The binder covers a face of a DUF3168 domain-containing protein from Paracoccaceae that is built mainly from strands, with loops and a stretch of helix at its margins. The binder is a 64-residue minibinder that meets this surface with its first two helices and the loop between them.

Target sequence: MMEEDFWTLLTGSAAIVAVIPSSSIVWGAWPQGQAWPGIVLNIVENIDGLTYAGPDGFWQGRVQVDCYAETYPVAKQLARSALSVLSGHRGGAFRGIFLASTRDHREDGASDRPFRISMDFMTHWRAQ

Starting binder sequence: DAEEDRLRDRIALEFAEALAAAEDERDRRVILRWYRWYARRLSPRRQRRFRRAFREALRELLRQ

The target's strands present Phe58, Gln60, Arg95, Phe98, Leu99, Ala100, Met122 and His124, a mix of nonpolar and polar side chains, with Arg80 and Leu83 on helix nearby. Binder helix 1 runs from those helical residues to Phe98, while helix 2 lies across the strands. All structures and outcomes here are computed, and none has been tested by experiment. Each variant is built on, and compared with, the best design so far, which I call the reference.

With W34Q in place, predicted binding is far weaker than for the starting design. The binder's Trp34, in helix 2, spreads over target Gln60, Phe98, Met122, Thr123 and His124. Glutamine keeps only Met122 and a hydrogen bond to the Thr123 backbone. Binder Leu7 and Tyr38 pick up contacts, but Glu3 loses its salt bridge to target Arg80. A flexible amide seems a poor substitute for the broad indole ring.

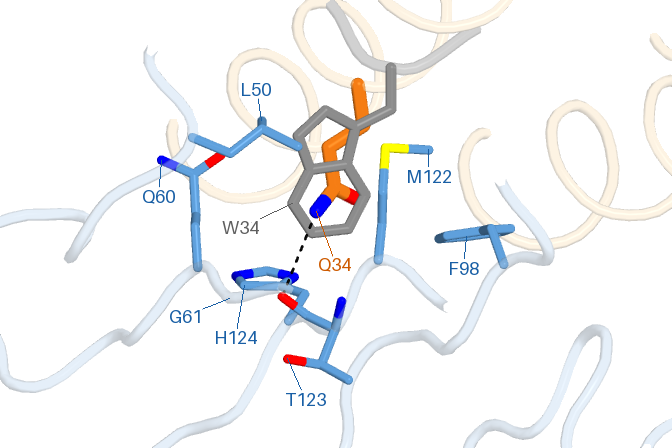
W34Q beside target Gln60, Phe98, Met122, Thr123 and His124, with the old side chain gray, the new one orange and target residues blue. Here and below, any dashes link polar atoms that lie close in one sampled model; the description keeps to bonds found in a majority of the models.

With E17L applied, binding is expected to fall sharply, and the binder can no longer be placed reliably. Glu17, in binder helix 1, only grazes target Arg90. Its charge may be useful near that arginine, but so slight a contact does not explain the size of the loss.

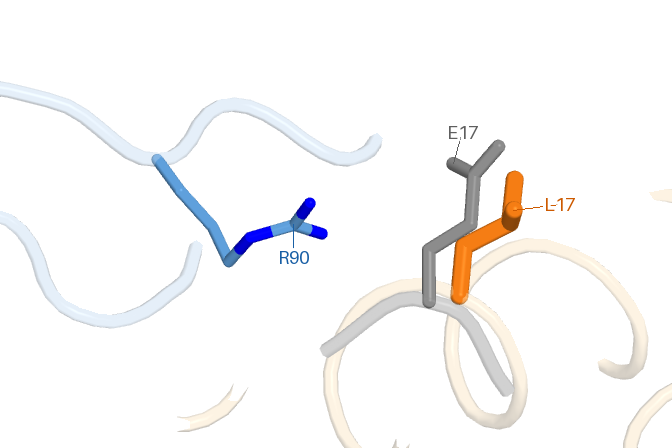
E17L near target Arg90.

Modelled binding under D27M is severely impaired, again without a trustworthy complex. Asp27, early in binder helix 2, rests against target Arg95 and hydrogen-bonds to His124. Methionine is longer and uncharged, and probably cannot stand in for a short carboxylate between these polar partners.

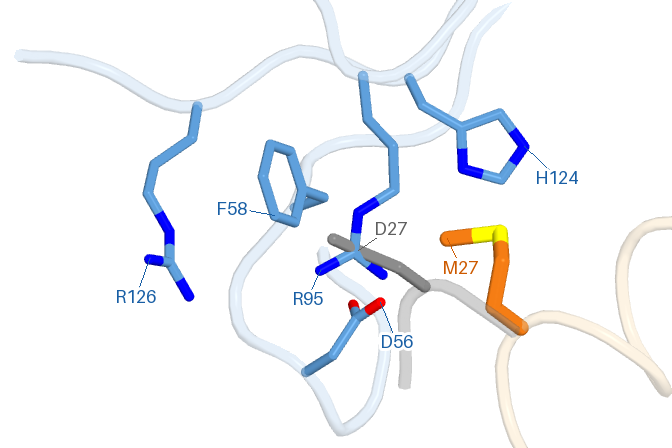
D27M with target Phe58, Arg95, His124 and Arg126.

D24N is predicted to make the binder much less potent. Asp24, in the loop between the binder's helices, forms a salt bridge with target Arg126, whereas asparagine finds no lasting partner. The two side chains are nearly the same shape, so the missing charge is the likely cause.

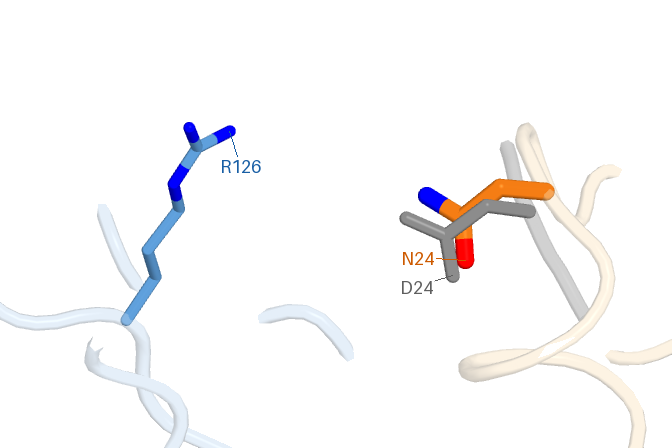
D24N near target Arg126.

The calculation for R26K suggests essentially unchanged binding. Arg26, in binder helix 2, pairs with target Asp56 and leans on Phe58, and lysine does both. A positive charge on a long aliphatic stem appears to be enough. With no gain, the reference keeps its arginine.

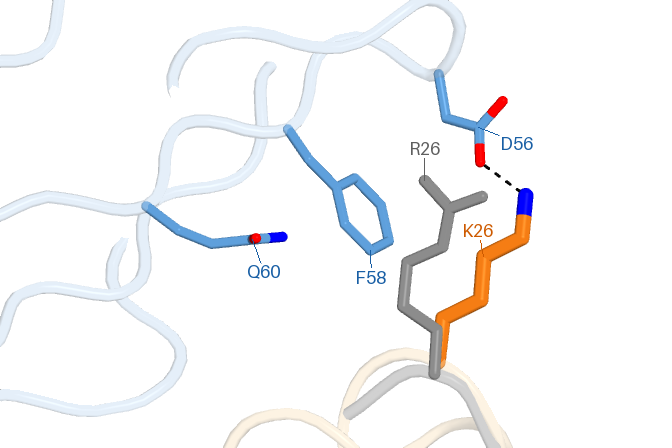
R26K with target Asp56, Phe58 and Gln60.

If the binder undergoes W34V, the complex is expected to form far less readily, and no dependable binding mode emerges. Valine is hydrophobic but presumably too short to span the target from Gln60 to Phe98 and Met122. Taken with the glutamine result, this points to the size and flat shape of the tryptophan.

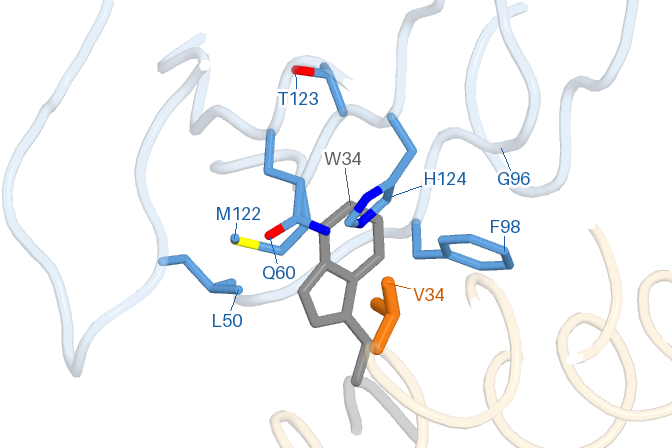
W34V with target Gln60, Phe98, Met122 and His124.

With F15Y in place, computed binding is stronger, and this variant becomes the reference. Position 15, in binder helix 1, sits against target Phe98 with either ring. The added hydroxyl has no evident hydrogen-bond partner on the target, and binder Trp37 actually loses touch with target Arg62 and Met122, so the contacts do not account for the gain.

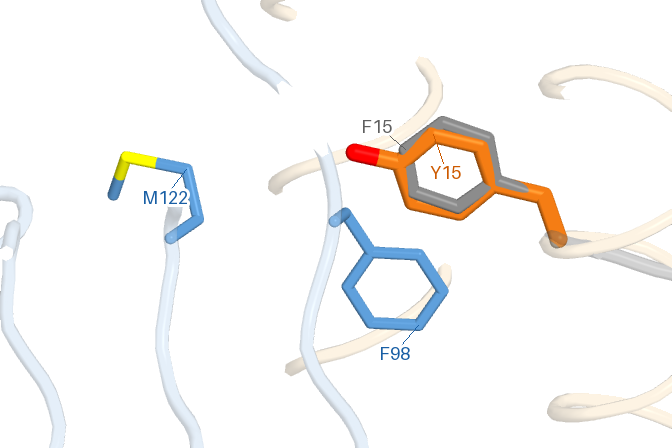
F15Y beside target Phe98 and Met122.

With Y15I applied to this new reference, predicted binding is greatly reduced. Isoleucine still reaches target Phe98, though binder Trp37 comes away from target Leu50. Since phenylalanine and tyrosine both serve here, I infer that Phe98 is better matched by an aromatic ring than by a branched aliphatic group. Tyr15 stays.

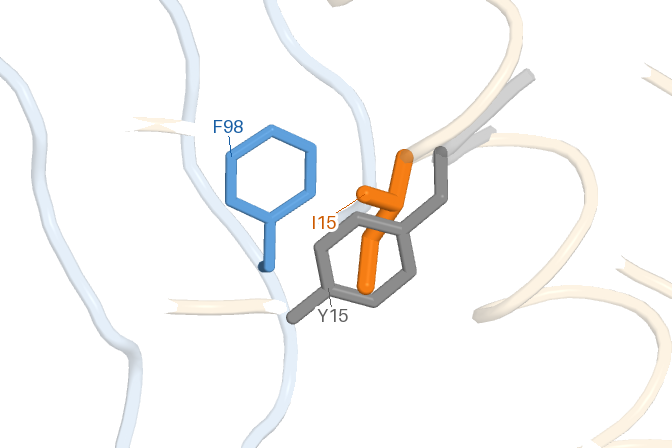
Y15I beside target Phe98.

Binding under R41Y is predicted to be badly impaired, leaving the binder's position uncertain. Arg41, farther along binder helix 2, makes only glancing contact with target Asp48. Tyrosine removes a positive charge near that acid and adds a rigid ring. Either could matter, but the contacts leave the cause open.

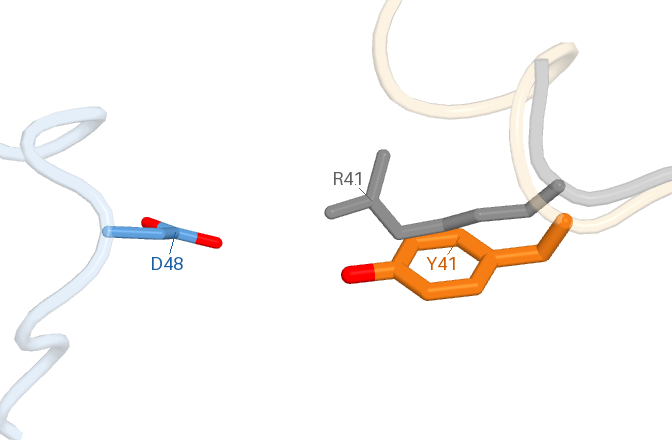
R41Y near target Asp48, with the variant superposed on the earlier design's pose.

E23I should leave the binder about as potent as the reference, by prediction. Glu23, in the binder's loop, forms a salt bridge with target Arg95, and isoleucine lies against the same arginine instead. Nonpolar contact may make up for the lost charge pair, or this bridge may contribute little. The mutation is not carried forward.

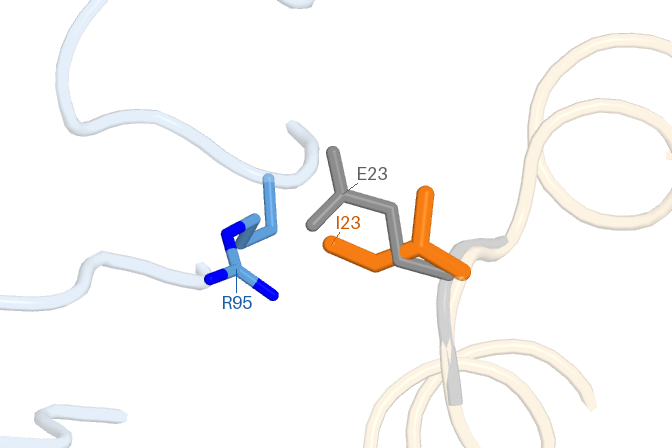
E23I beside target Arg95.

Modelling I31F suggests better binding, and the mutation joins Tyr15 in the reference. Ile31, in binder helix 2, only brushes target Phe98, whereas phenylalanine settles against Arg95, Gly96, Phe98 and His124. Glycine's lack of a side chain plausibly leaves a hollow that the ring can fill. Elsewhere, binder Leu7 gains contact with target Leu83 and Trp34 hydrogen-bonds to the target's Leu50 backbone. Binder Asp24 gives up its bridge to Arg126, so that particular pairing is evidently not required in this design.

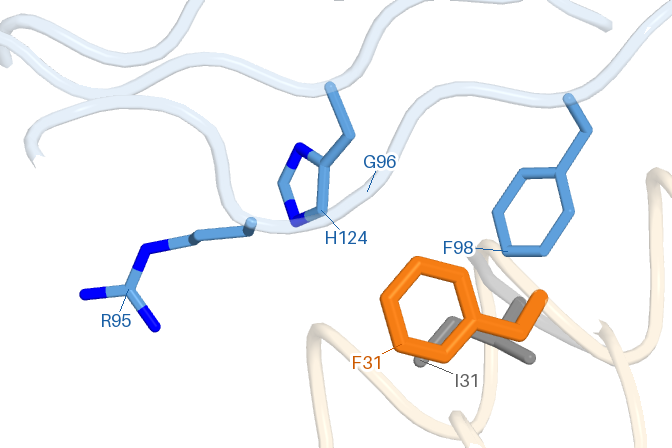
I31F with target Arg95, Gly96, Phe98 and His124.

If the binder undergoes V30G, the modelled complex forms much less readily. Val30, in helix 2, fits against target Gln60 and His124, while glycine merely skims Phe58. The binder moves on the target: helix 1 loses its contacts from Glu3 to Arg80, Leu7 to Leu83 and Ile11 to Leu99, and finds others at Ser101, Met122 and Phe98. Valine probably helps seat the whole binder, and glycine may also loosen the helix.

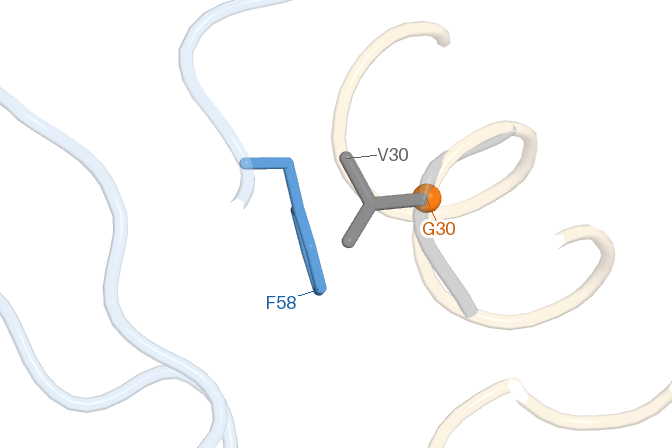
V30G near target Phe58, with the old binder superposed on the new pose.

With R10K in place, predicted binding is about the same as for the reference. Arg10, in binder helix 1, hydrogen-bonds to the backbone of target Leu83. Lysine loses that bond and just reaches Ser87, which suggests the bond adds little. The reference retains Arg10.

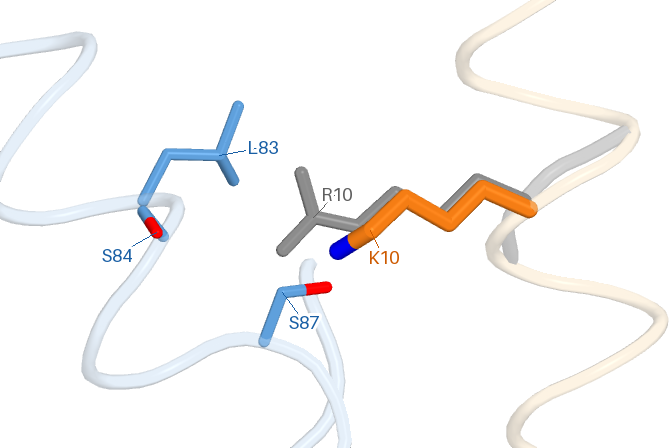
R10K with target Leu83, Ser84 and Ser87.

With D27V applied, computed binding drops steeply. In the current reference, binder Asp27 lies against target Arg95, forms a salt bridge with it and hydrogen-bonds to His124. Valine holds no consistent contact, the binder is displaced, and its Arg33 and Trp34 lose their respective packing and backbone hydrogen bond with target Leu50. A long and a short hydrophobic residue have now both fared badly here, which argues that the carboxylate itself matters.

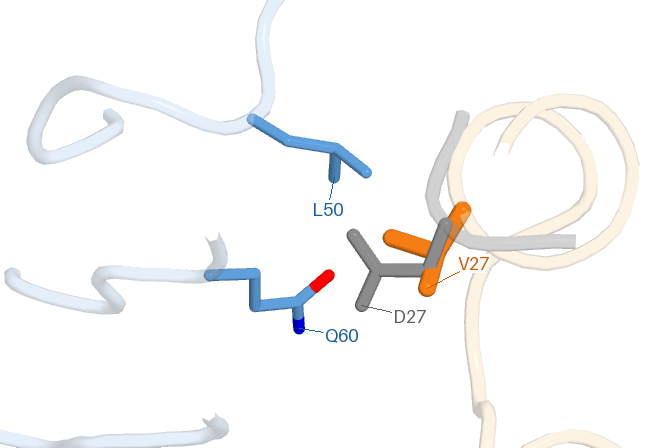
D27V with target Leu50 and Gln60, with the old binder superposed on the new pose.

Expected binding under F31L is heavily impaired. Leucine keeps target Phe98 but lets go of Arg95, Gly96 and His124. Binder Asp24 returns to target Arg126 and Leu7 leaves Leu83, much as when isoleucine occupied this position. An aliphatic side chain seems unable to cover the patch that the ring does.

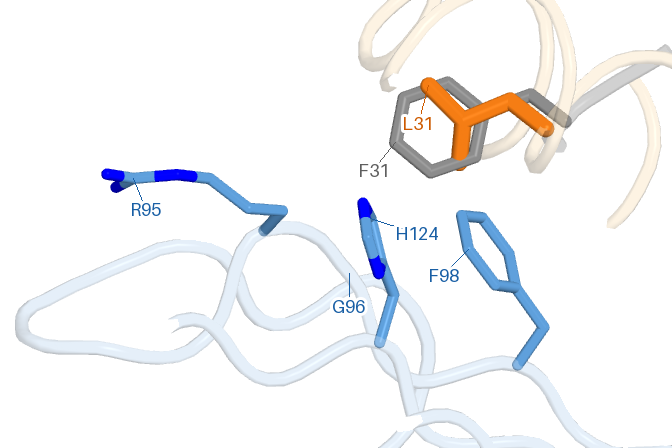
F31L with target Arg95, Gly96, Phe98 and His124.

F31Q is predicted to render the binder far less potent, with no reliable placement on the target. Glutamine has reasonable length, but it offers a polar amide where phenylalanine lays a flat nonpolar face against target Gly96 and Phe98. Reach alone is apparently insufficient.

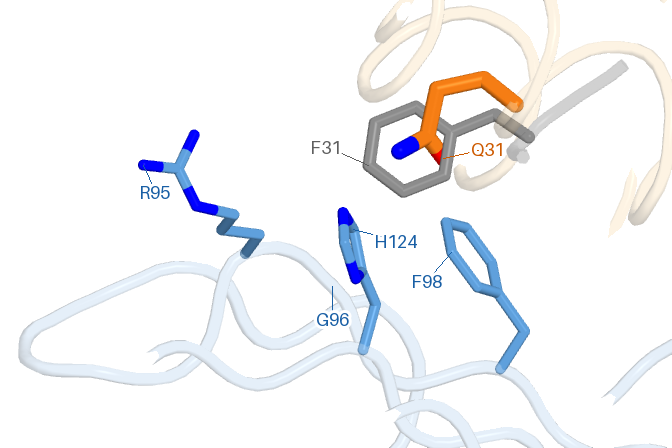
F31Q with target Arg95, Gly96, Phe98 and His124, with the variant superposed on the earlier design's pose.

The calculation for Y38E suggests much poorer binding. Tyr38, a turn beyond Trp34 in binder helix 2, covers target Ala100, while glutamate makes only faint contact with Leu99 and Ala100. Binder Glu14 gains target Phe98, but the Glu3 bridge to Arg80, the Leu7 contact with Leu83 and the Trp34 bond to Leu50 all disappear. A charge is probably unwelcome over this nonpolar patch, as is the loss of the ring.

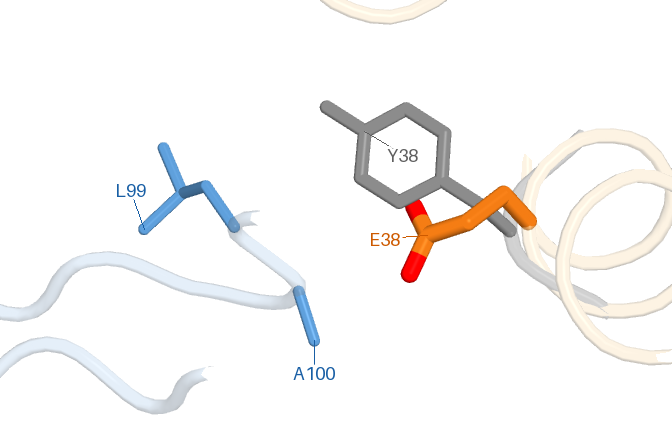
Y38E beside target Leu99 and Ala100.

If the binder undergoes F31S, the complex is predicted to form far less readily, and its arrangement cannot be modelled with confidence. Serine is small and polar, and would presumably leave the space among target Arg95, Gly96, Phe98 and His124 empty. Like isoleucine, leucine and glutamine, it falls short of phenylalanine.

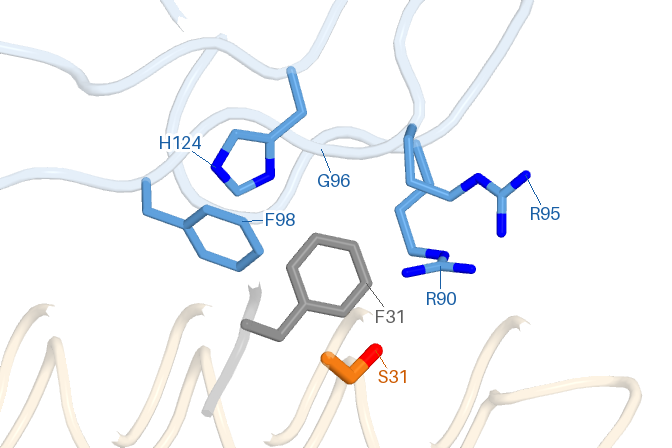
F31S with target Arg90, Arg95, Gly96, Phe98 and His124.

The best design overall is therefore F15Y+I31F. It is predicted to bind far better than the starting design, and its interface is modelled with confidence.

Final binder sequence: DAEEDRLRDRIALEYAEALAAAEDERDRRVFLRWYRWYARRLSPRRQRRFRRAFREALRELLRQ

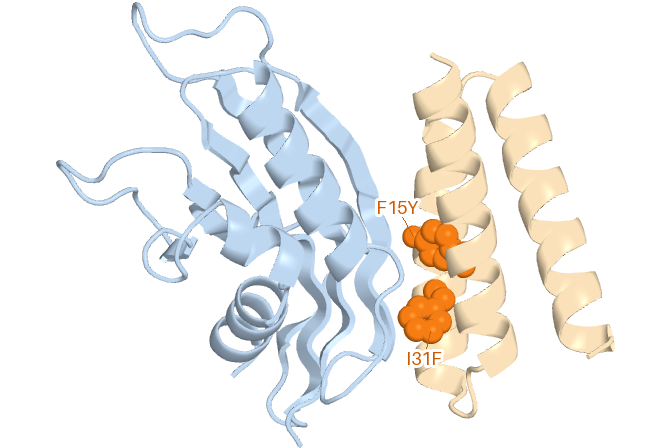
The whole final complex, with the target pale blue, the binder pale orange and the side chains that differ from the start as orange spheres.

What the predictions favor for this target is, above all, a cluster of aromatic rings around its Phe98. On the binder, that means tyrosine at 15, phenylalanine at 31 reaching over target Gly96 to Arg95 and His124, and tryptophan at 34 spanning from Leu50 and Gln60 to Met122. Val30 supports the cluster against target Gln60 and His124, and Tyr38 extends it over Ala100. Binder Leu7, Ile11 and Trp37 add nonpolar contact, though they were never varied.

Around this core, the predictions favor charges that complement the target. Binder position 27 wants aspartate for Arg95 and His124. Position 24 is best left acidic, its partner in the final model being Arg95, and position 26 takes arginine or lysine for Asp56 and Phe58. There is also latitude for lysine at 10 and isoleucine at 23.

The changes to avoid are replacing the core rings with aliphatic or polar side chains, putting glycine at 30 or an acid at 38, and making 27 hydrophobic. Binder Glu17 and Arg41 are also worth keeping: although they hardly contact the target, the uncharged replacement tried at each carries a large predicted cost.